# Designing an antibody Fv against molybdopterin converting factor subunit 1

Target sequence: MKVRILYFARLRETLSIDEETIELPERTTVETLLGILKNRHQALRRLRFLVAVNAEYASPNRGLREGDVIALFPPVSGG

Starting design, with VH and VL each numbered sequentially: VH: EVQLQQSGTVLARPGASVKMSCEASGYTSTNVDIHWVKQRPGQGLEWIGAIHIPVGATSYIQKFKGKAKLTAVTSTTSVYMELSSLTNEDSAVYYCTLNDADDDEEYWGQGTLVTVSA VL: EIVLTQSPVTLSVTPGDSVSLSCRASRDILDVLHWFQQTSHESPRLLIKYASELESGIPSRFSGSGSGTDFTLSINSVETEDFGMYFCQQVLTQPYTFGGGTKLEIK

In silico complex, binder last:
Amino acid sequence: MKVRILYFARLRETLSIDEETIELPERTTVETLLGILKNRHQALRRLRFLVAVNAEYASPNRGLREGDVIALFPPVSGG
Amino acid sequence: EVQLQQSGTVLARPGASVKMSCEASGYTSTNVDIHWVKQRPGQGLEWIGAIHIPVGATSYIQKFKGKAKLTAVTSTTSVYMELSSLTNEDSAVYYCTLNDADDDEEYWGQGTLVTVSA
Amino acid sequence: EIVLTQSPVTLSVTPGDSVSLSCRASRDILDVLHWFQQTSHESPRLLIKYASELESGIPSRFSGSGSGTDFTLSINSVETEDFGMYFCQQVLTQPYTFGGGTKLEIK
């Protein structure tokens, strides 16, 4: 299955990547995807960020589906 | 203790292919990468690429796309790198490394020497 | 691809000297840079993580500093086992890249 990763704000600027597409086995979880991303971009181990799947918070155990959109964005603590 | 065991020395002819192995043991994380690094005699280190375990997702530096192929066997902790269309510039030591996404620990194998000669 | 330039290429010193090795990145990589040592015919070993974090088991005479594009590995009072090659590596994002290395040799 294919999923689409979007990087926002400081994450996008730091990585110089707006988005990427990743092909994953069926039923790959959000937690596993984050591990893959932190292995592709070790900068993500040093930055704080929030994760949304299709514009909603998702549990680490949530299974991903074909065409899911995963957004990574920094926490906003006042501007 | 974490150990990476690499396959033995390879002697090959130009134009052939070689497949070498990296067998990891003693680690407990379920979210690791195996990376491959080339070092020609008397020269620096070159990152080739990585494969994620258990998913098998790969990444390569452009120079090695089409040259190197990383695969993993999901029933074991073995990772393979195949180098194709060998030339004498492929003569080098090839290291595998294990990197854990969750604790930033890194382990190195002992290296596999590949010698390509006519 | 992010290019790392190490200098000097070779540094000749006497045991007891203190030295600094430079690594410069072609773009801002925050602190996401590691330093490795390779002595003799052995595999490289990790010395410093994230520019300044000393790896467990590494002697305290090794230290790292810098962020952004300019990074330094320092060895306070070089010992005979320290002679060998030193490499920096950026791990900001794949593809990862290494610097060309600095050879630390006995004068």

All structures and binding outcomes here come from computation, not from experiment.

## 1. VL Y50->N + VL L92->Q

With VL Y50->N + VL L92->Q, in CDR-L2 and CDR-L3, the mutant is predicted to bind worse than the starting design. VL Y50 lies against target R46, which the smaller asparagine only grazes, and the salt bridge from VL E53 to R46 disappears too. VL Q92 gains a hydrogen bond to the target's T14 backbone but gives up leucine's contacts with A43. Either swap could be responsible, and neither is kept.

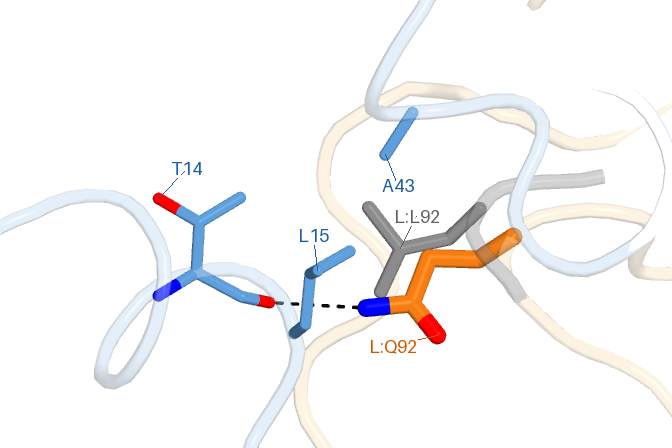
VL L92->Q beside target T14, L15 and A43, with the old side chain gray, the new one orange and target residues blue. In every panel, a dashed line is a polar contact in that particular model; the text counts only contacts that most of the models share.

## 2. VL V32->F

The predicted effect of VL V32->F, in CDR-L1, is positive. Valine touches target Q42 and A43, whereas phenylalanine covers A43 and reaches R46 in the same helix. A flat aromatic ring suits arginine's long side chain, which may explain the gain. VL T93 and Y96 also add hydrogen bonds to the target backbone around R40, although VL V91 loses its bond to Q42. This mutant becomes the running best.

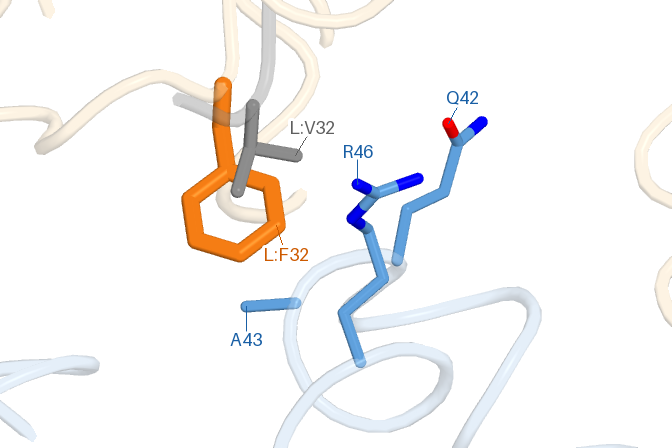
VL V32->F with target Q42, A43 and R46.

## 3. VH N99->T + VH D104->Q

The CDR-H3 mutant VH N99->T + VH D104->Q is expected to be a weaker binder than the running best. Both original residues engage target R45, N99 through a hydrogen bond and D104 through a salt bridge. Threonine only brushes Q42 and R45, and the uncharged glutamine finds no lasting partner. Depriving R45 of polar partners is a likely cause, and both swaps are dropped.

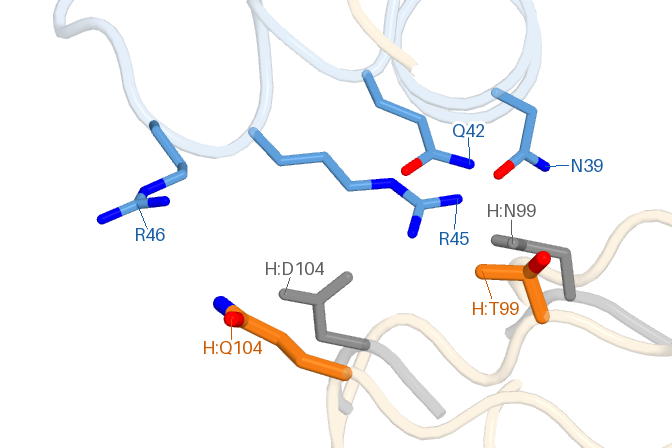
VH N99->T + VH D104->Q with target N39, Q42, R45 and R46.

## 4. VH H52->Y + VH A57->V

VH H52->Y + VH A57->V, both in CDR-H2, gives a mutant predicted to bind better. Histidine rests on target I36 alone, while tyrosine spreads along the helix over G35, I36 and N39. Alanine hardly reaches target R40, but valine settles against the nonpolar P25 and I36. VH D33 also gains a salt bridge to R45. Fuller coverage around I36 probably helps, though the credit cannot be divided here. Both swaps enter the running best.

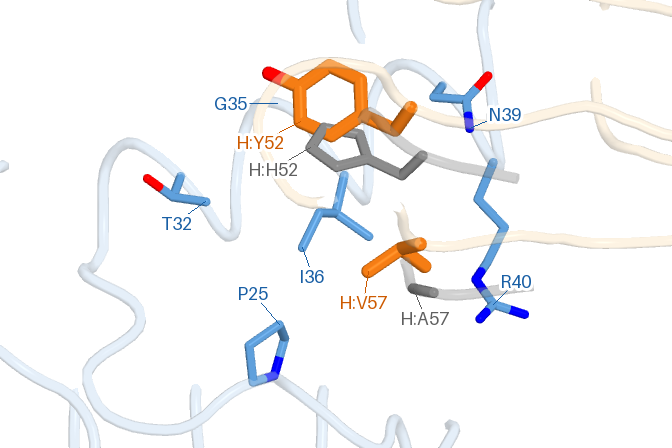
VH H52->Y + VH A57->V with target P25, T32, G35, I36, N39 and R40.

## 5. VL Y96->K

For VL Y96->K, in CDR-L3, the predicted effect is negative. Tyrosine rests on target Q42 and hydrogen-bonds to the backbone of N39, R40 and Q42. Lysine still touches and bonds to Q42, but loses those backbone links and brings a positive charge near target R45, whose salt bridge with VH D33 is lost. Both repulsion and the missing bonds may contribute. Tyrosine stays.

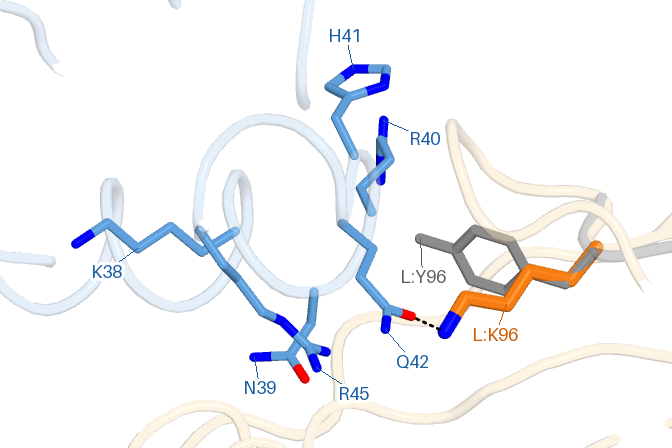
VL Y96->K with target K38, N39, R40, H41, Q42 and R45.

## 6. VL Y50->R

VL Y50->R is expected to make a much weaker binder. Arginine lies against target R46 as tyrosine does, but now like charges sit together. Target R45 also loses its contacts with VH D33, N99 and A101. Repulsion probably unsettles the fit around both target arginines, and the running best is unchanged.

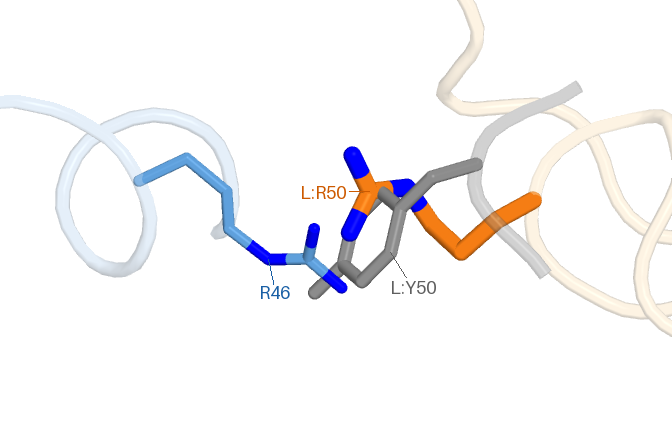
VL Y50->R with target R46.

## 7. VH Y52->H + VL Q94->L

The mutant VH Y52->H + VL Q94->L is predicted to bind far worse. Restoring histidine shrinks the contact at VH 52 to target I36 alone. In CDR-L3, leucine keeps the packing and the backbone-to-backbone bond with target R40, but its nonpolar side chain cannot replace glutamine's hydrogen bond to the N39 backbone. The VH D33 salt bridge to R45 goes as well. Both swaps remove a contact with N39, so either may matter, and neither is retained.

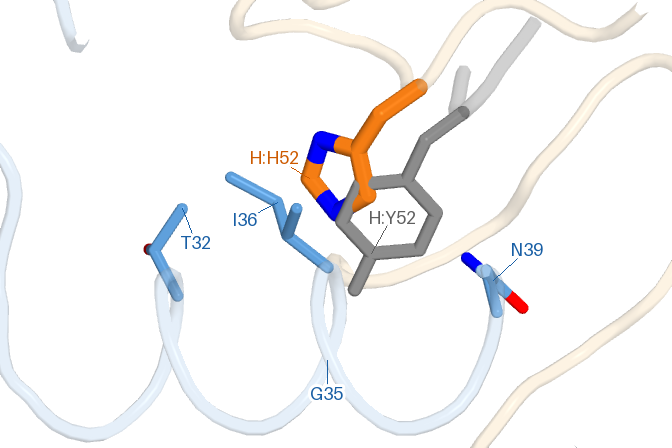
VH Y52->H with target T32, G35, I36 and N39.

## 8. VH Y52->L + VL Y50->D

With VH Y52->L + VL Y50->D, the predicted effect is strongly negative. Leucine holds on to target I36 but not G35 or N39, and neighboring VH V55 slips off T32 and I36. Aspartate has a charge that suits target R46, yet it scarcely reaches that residue, and a new salt bridge from VL D31 to R46 does not rescue the mutant. The loss of broad ring surfaces is a plausible cause, so both tyrosines remain.

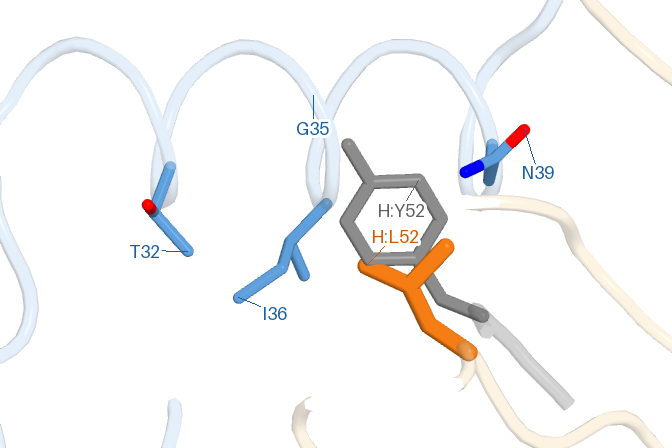
VH Y52->L with target T32, G35, I36 and N39.

## 9. VH A101->Q

VH A101->Q, in CDR-H3, yields a mutant expected to be a stronger binder. Alanine simply rests against target R45. Glutamine preserves that contact and adds a hydrogen bond to the backbone of target G35. A long, neutral polar side chain seems well suited to reaching this helix without repelling R45. Although VH N99 loses its hydrogen bond to R45, the mutant becomes the running best.

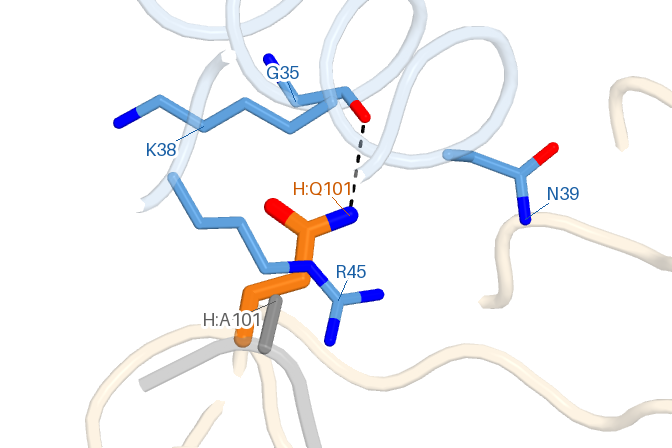
VH A101->Q with target G35, K38, N39 and R45.

## 10. VL F32->L + VL Y96->R

Combining VL F32->L + VL Y96->R gives a mutant predicted to bind worse. Leucine touches target A43 and R46, as phenylalanine does. Arginine bonds to target Q42 but gives up tyrosine's packing and backbone bonds, and places a positive charge near R45. The resemblance to mutant 5 points toward VL 96, though a cost from leucine cannot be excluded. Neither swap is carried forward.

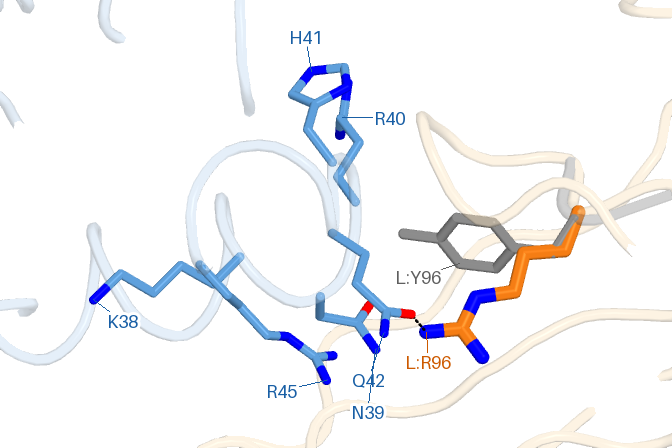
VL Y96->R with target K38, N39, R40, H41, Q42 and R45.

## 11. VL F32->W + VL Q94->R

VL F32->W + VL Q94->R has a large negative predicted effect. Tryptophan covers target Q42 as well as A43 and R46, while VL V91 loses its contact with Q42. Arginine stays against target R40, setting like charges side by side, and forfeits glutamine's hydrogen bonds to N39. That is the more evident chemical problem, but the bulkier ring could also contribute. The running best stands.

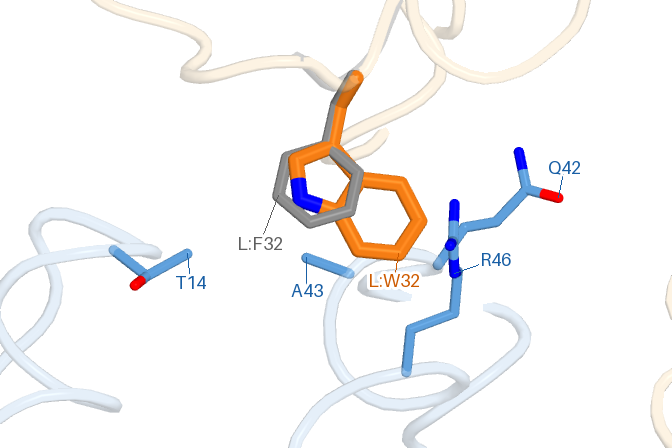
VL F32->W with target T14, Q42, A43 and R46.

## 12. VH Y52->H + VL Q94->L

Repeated on the running best that now carries VH Q101, VH Y52->H + VL Q94->L is again expected to give a much weaker binder. This time histidine matches tyrosine's contacts with target G35, I36 and N39. Leucine still cannot hydrogen-bond to N39, and VH D33 loses its bond to that residue too. This suggests that polar contacts with N39 matter, without isolating either swap. Both are discarded.

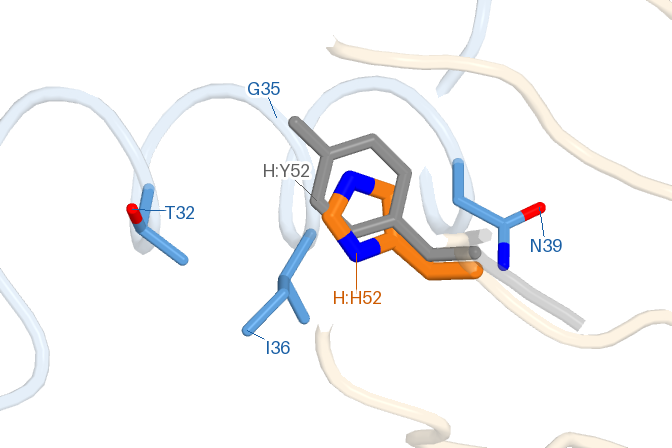
VH Y52->H with target T32, G35, I36 and N39.

## 13. VL Y50->F

For VL Y50->F, the predicted effect is about neutral. Phenylalanine lies against target R46 just as tyrosine does, and VH D104 picks up a salt bridge to R46. Together with the asparagine, arginine and aspartate mutants, this suggests that the ring matters at VL 50 and the hydroxyl is dispensable. The running best keeps tyrosine.

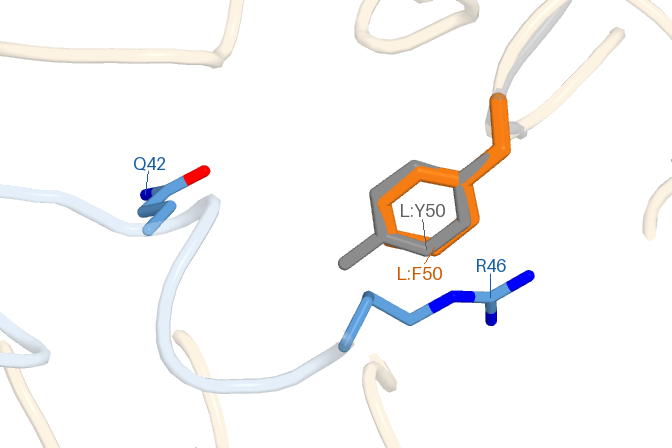
VL Y50->F with target Q42 and R46.

## 14. VH Y52->R

With VH Y52->R alone, the mutant is predicted to bind worse. Arginine touches target G35 and I36 but no longer covers N39, which instead forms a hydrogen bond with VH H35. A flexible, charged side chain probably fits this largely uncharged patch less well than tyrosine's broad ring. The swap is not kept.

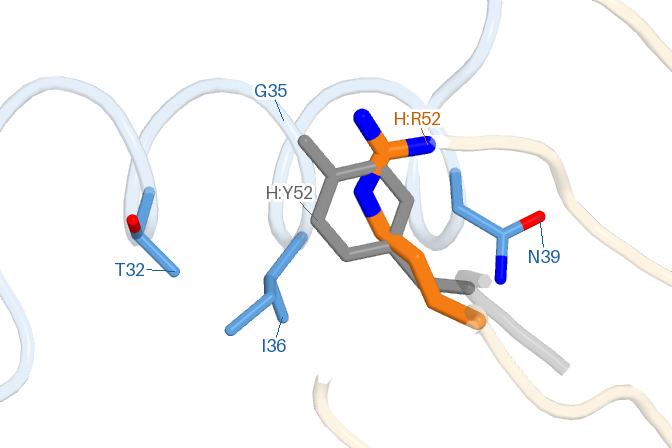
VH Y52->R with target T32, G35, I36 and N39.

## 15. VH D33->F

VH D33->F, in CDR-H1, is expected to produce a far weaker binder. Aspartate both hydrogen-bonds to target N39 and forms a salt bridge with R45. Phenylalanine can do neither. It lies over target G35, I36 and N39, while VH Y52 loses G35 and N39 and shifts toward T32. The new ring apparently sacrifices polar bonds for surface that was already covered. Aspartate stays.

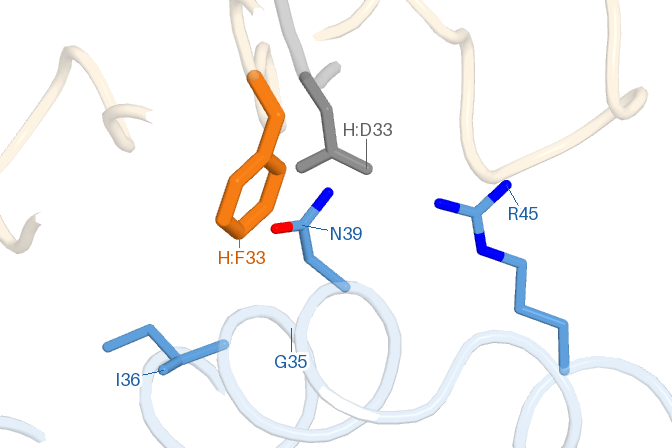
VH D33->F with target G35, I36, N39 and R45.

## The final design

The best design overall is mutant 9, which carries VL V32->F + VH H52->Y + VH A57->V + VH A101->Q. It is predicted to bind far better than the starting design, and its interface is modelled with confidence.

Final sequence: VH: EVQLQQSGTVLARPGASVKMSCEASGYTSTNVDIHWVKQRPGQGLEWIGAIYIPVGVTSYIQKFKGKAKLTAVTSTTSVYMELSSLTNEDSAVYYCTLNDQDDDEEYWGQGTLVTVSA VL: EIVLTQSPVTLSVTPGDSVSLSCRASRDILDFLHWFQQTSHESPRLLIKYASELESGIPSRFSGSGSGTDFTLSINSVETEDFGMYFCQQVLTQPYTFGGGTKLEIK

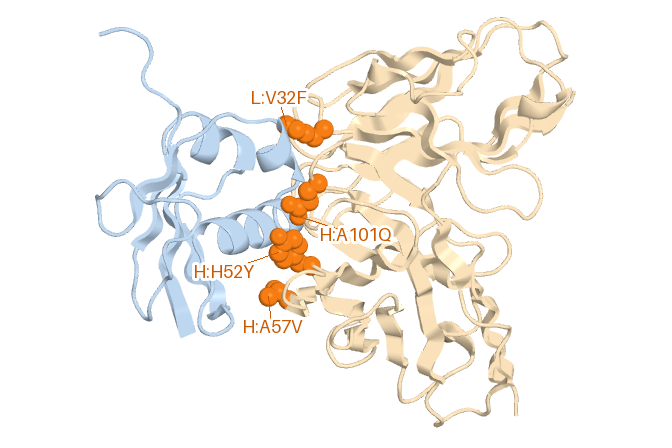
The final complex, with the target pale blue, the binder pale orange and side chains that differ from the start as orange spheres.

## What this target wants from a binder

The predictions favor broad packing around target I36, with tyrosine at VH 52 covering G35 to N39 and valines at VH 55 and 57 reaching P25. Beside target R46, they favor neutral aromatic rings: phenylalanine at VL 32 and tyrosine or phenylalanine at VL 50, with VL E53 supplying a salt bridge.

Between these patches, the preferred chemistry is polar. VH D33 links target N39 and R45, VH D104 also pairs with R45, and VH Q101 reaches the G35 backbone. VL L92, T93, Q94 and Y96 hydrogen-bond along target N39 to A43, largely to its backbone. The support for VH D104 and VL Q94 is less direct, since they change only in paired swaps.

The predictions disfavor positive charges at VL 50, 94 and 96, which face target R46, R40 and R45 respectively, and arginine at VH 52. They also argue against trading the tyrosines at VH 52 and VL 50 for smaller side chains, or replacing the polar partners of target N39 and R45 with nonpolar ones.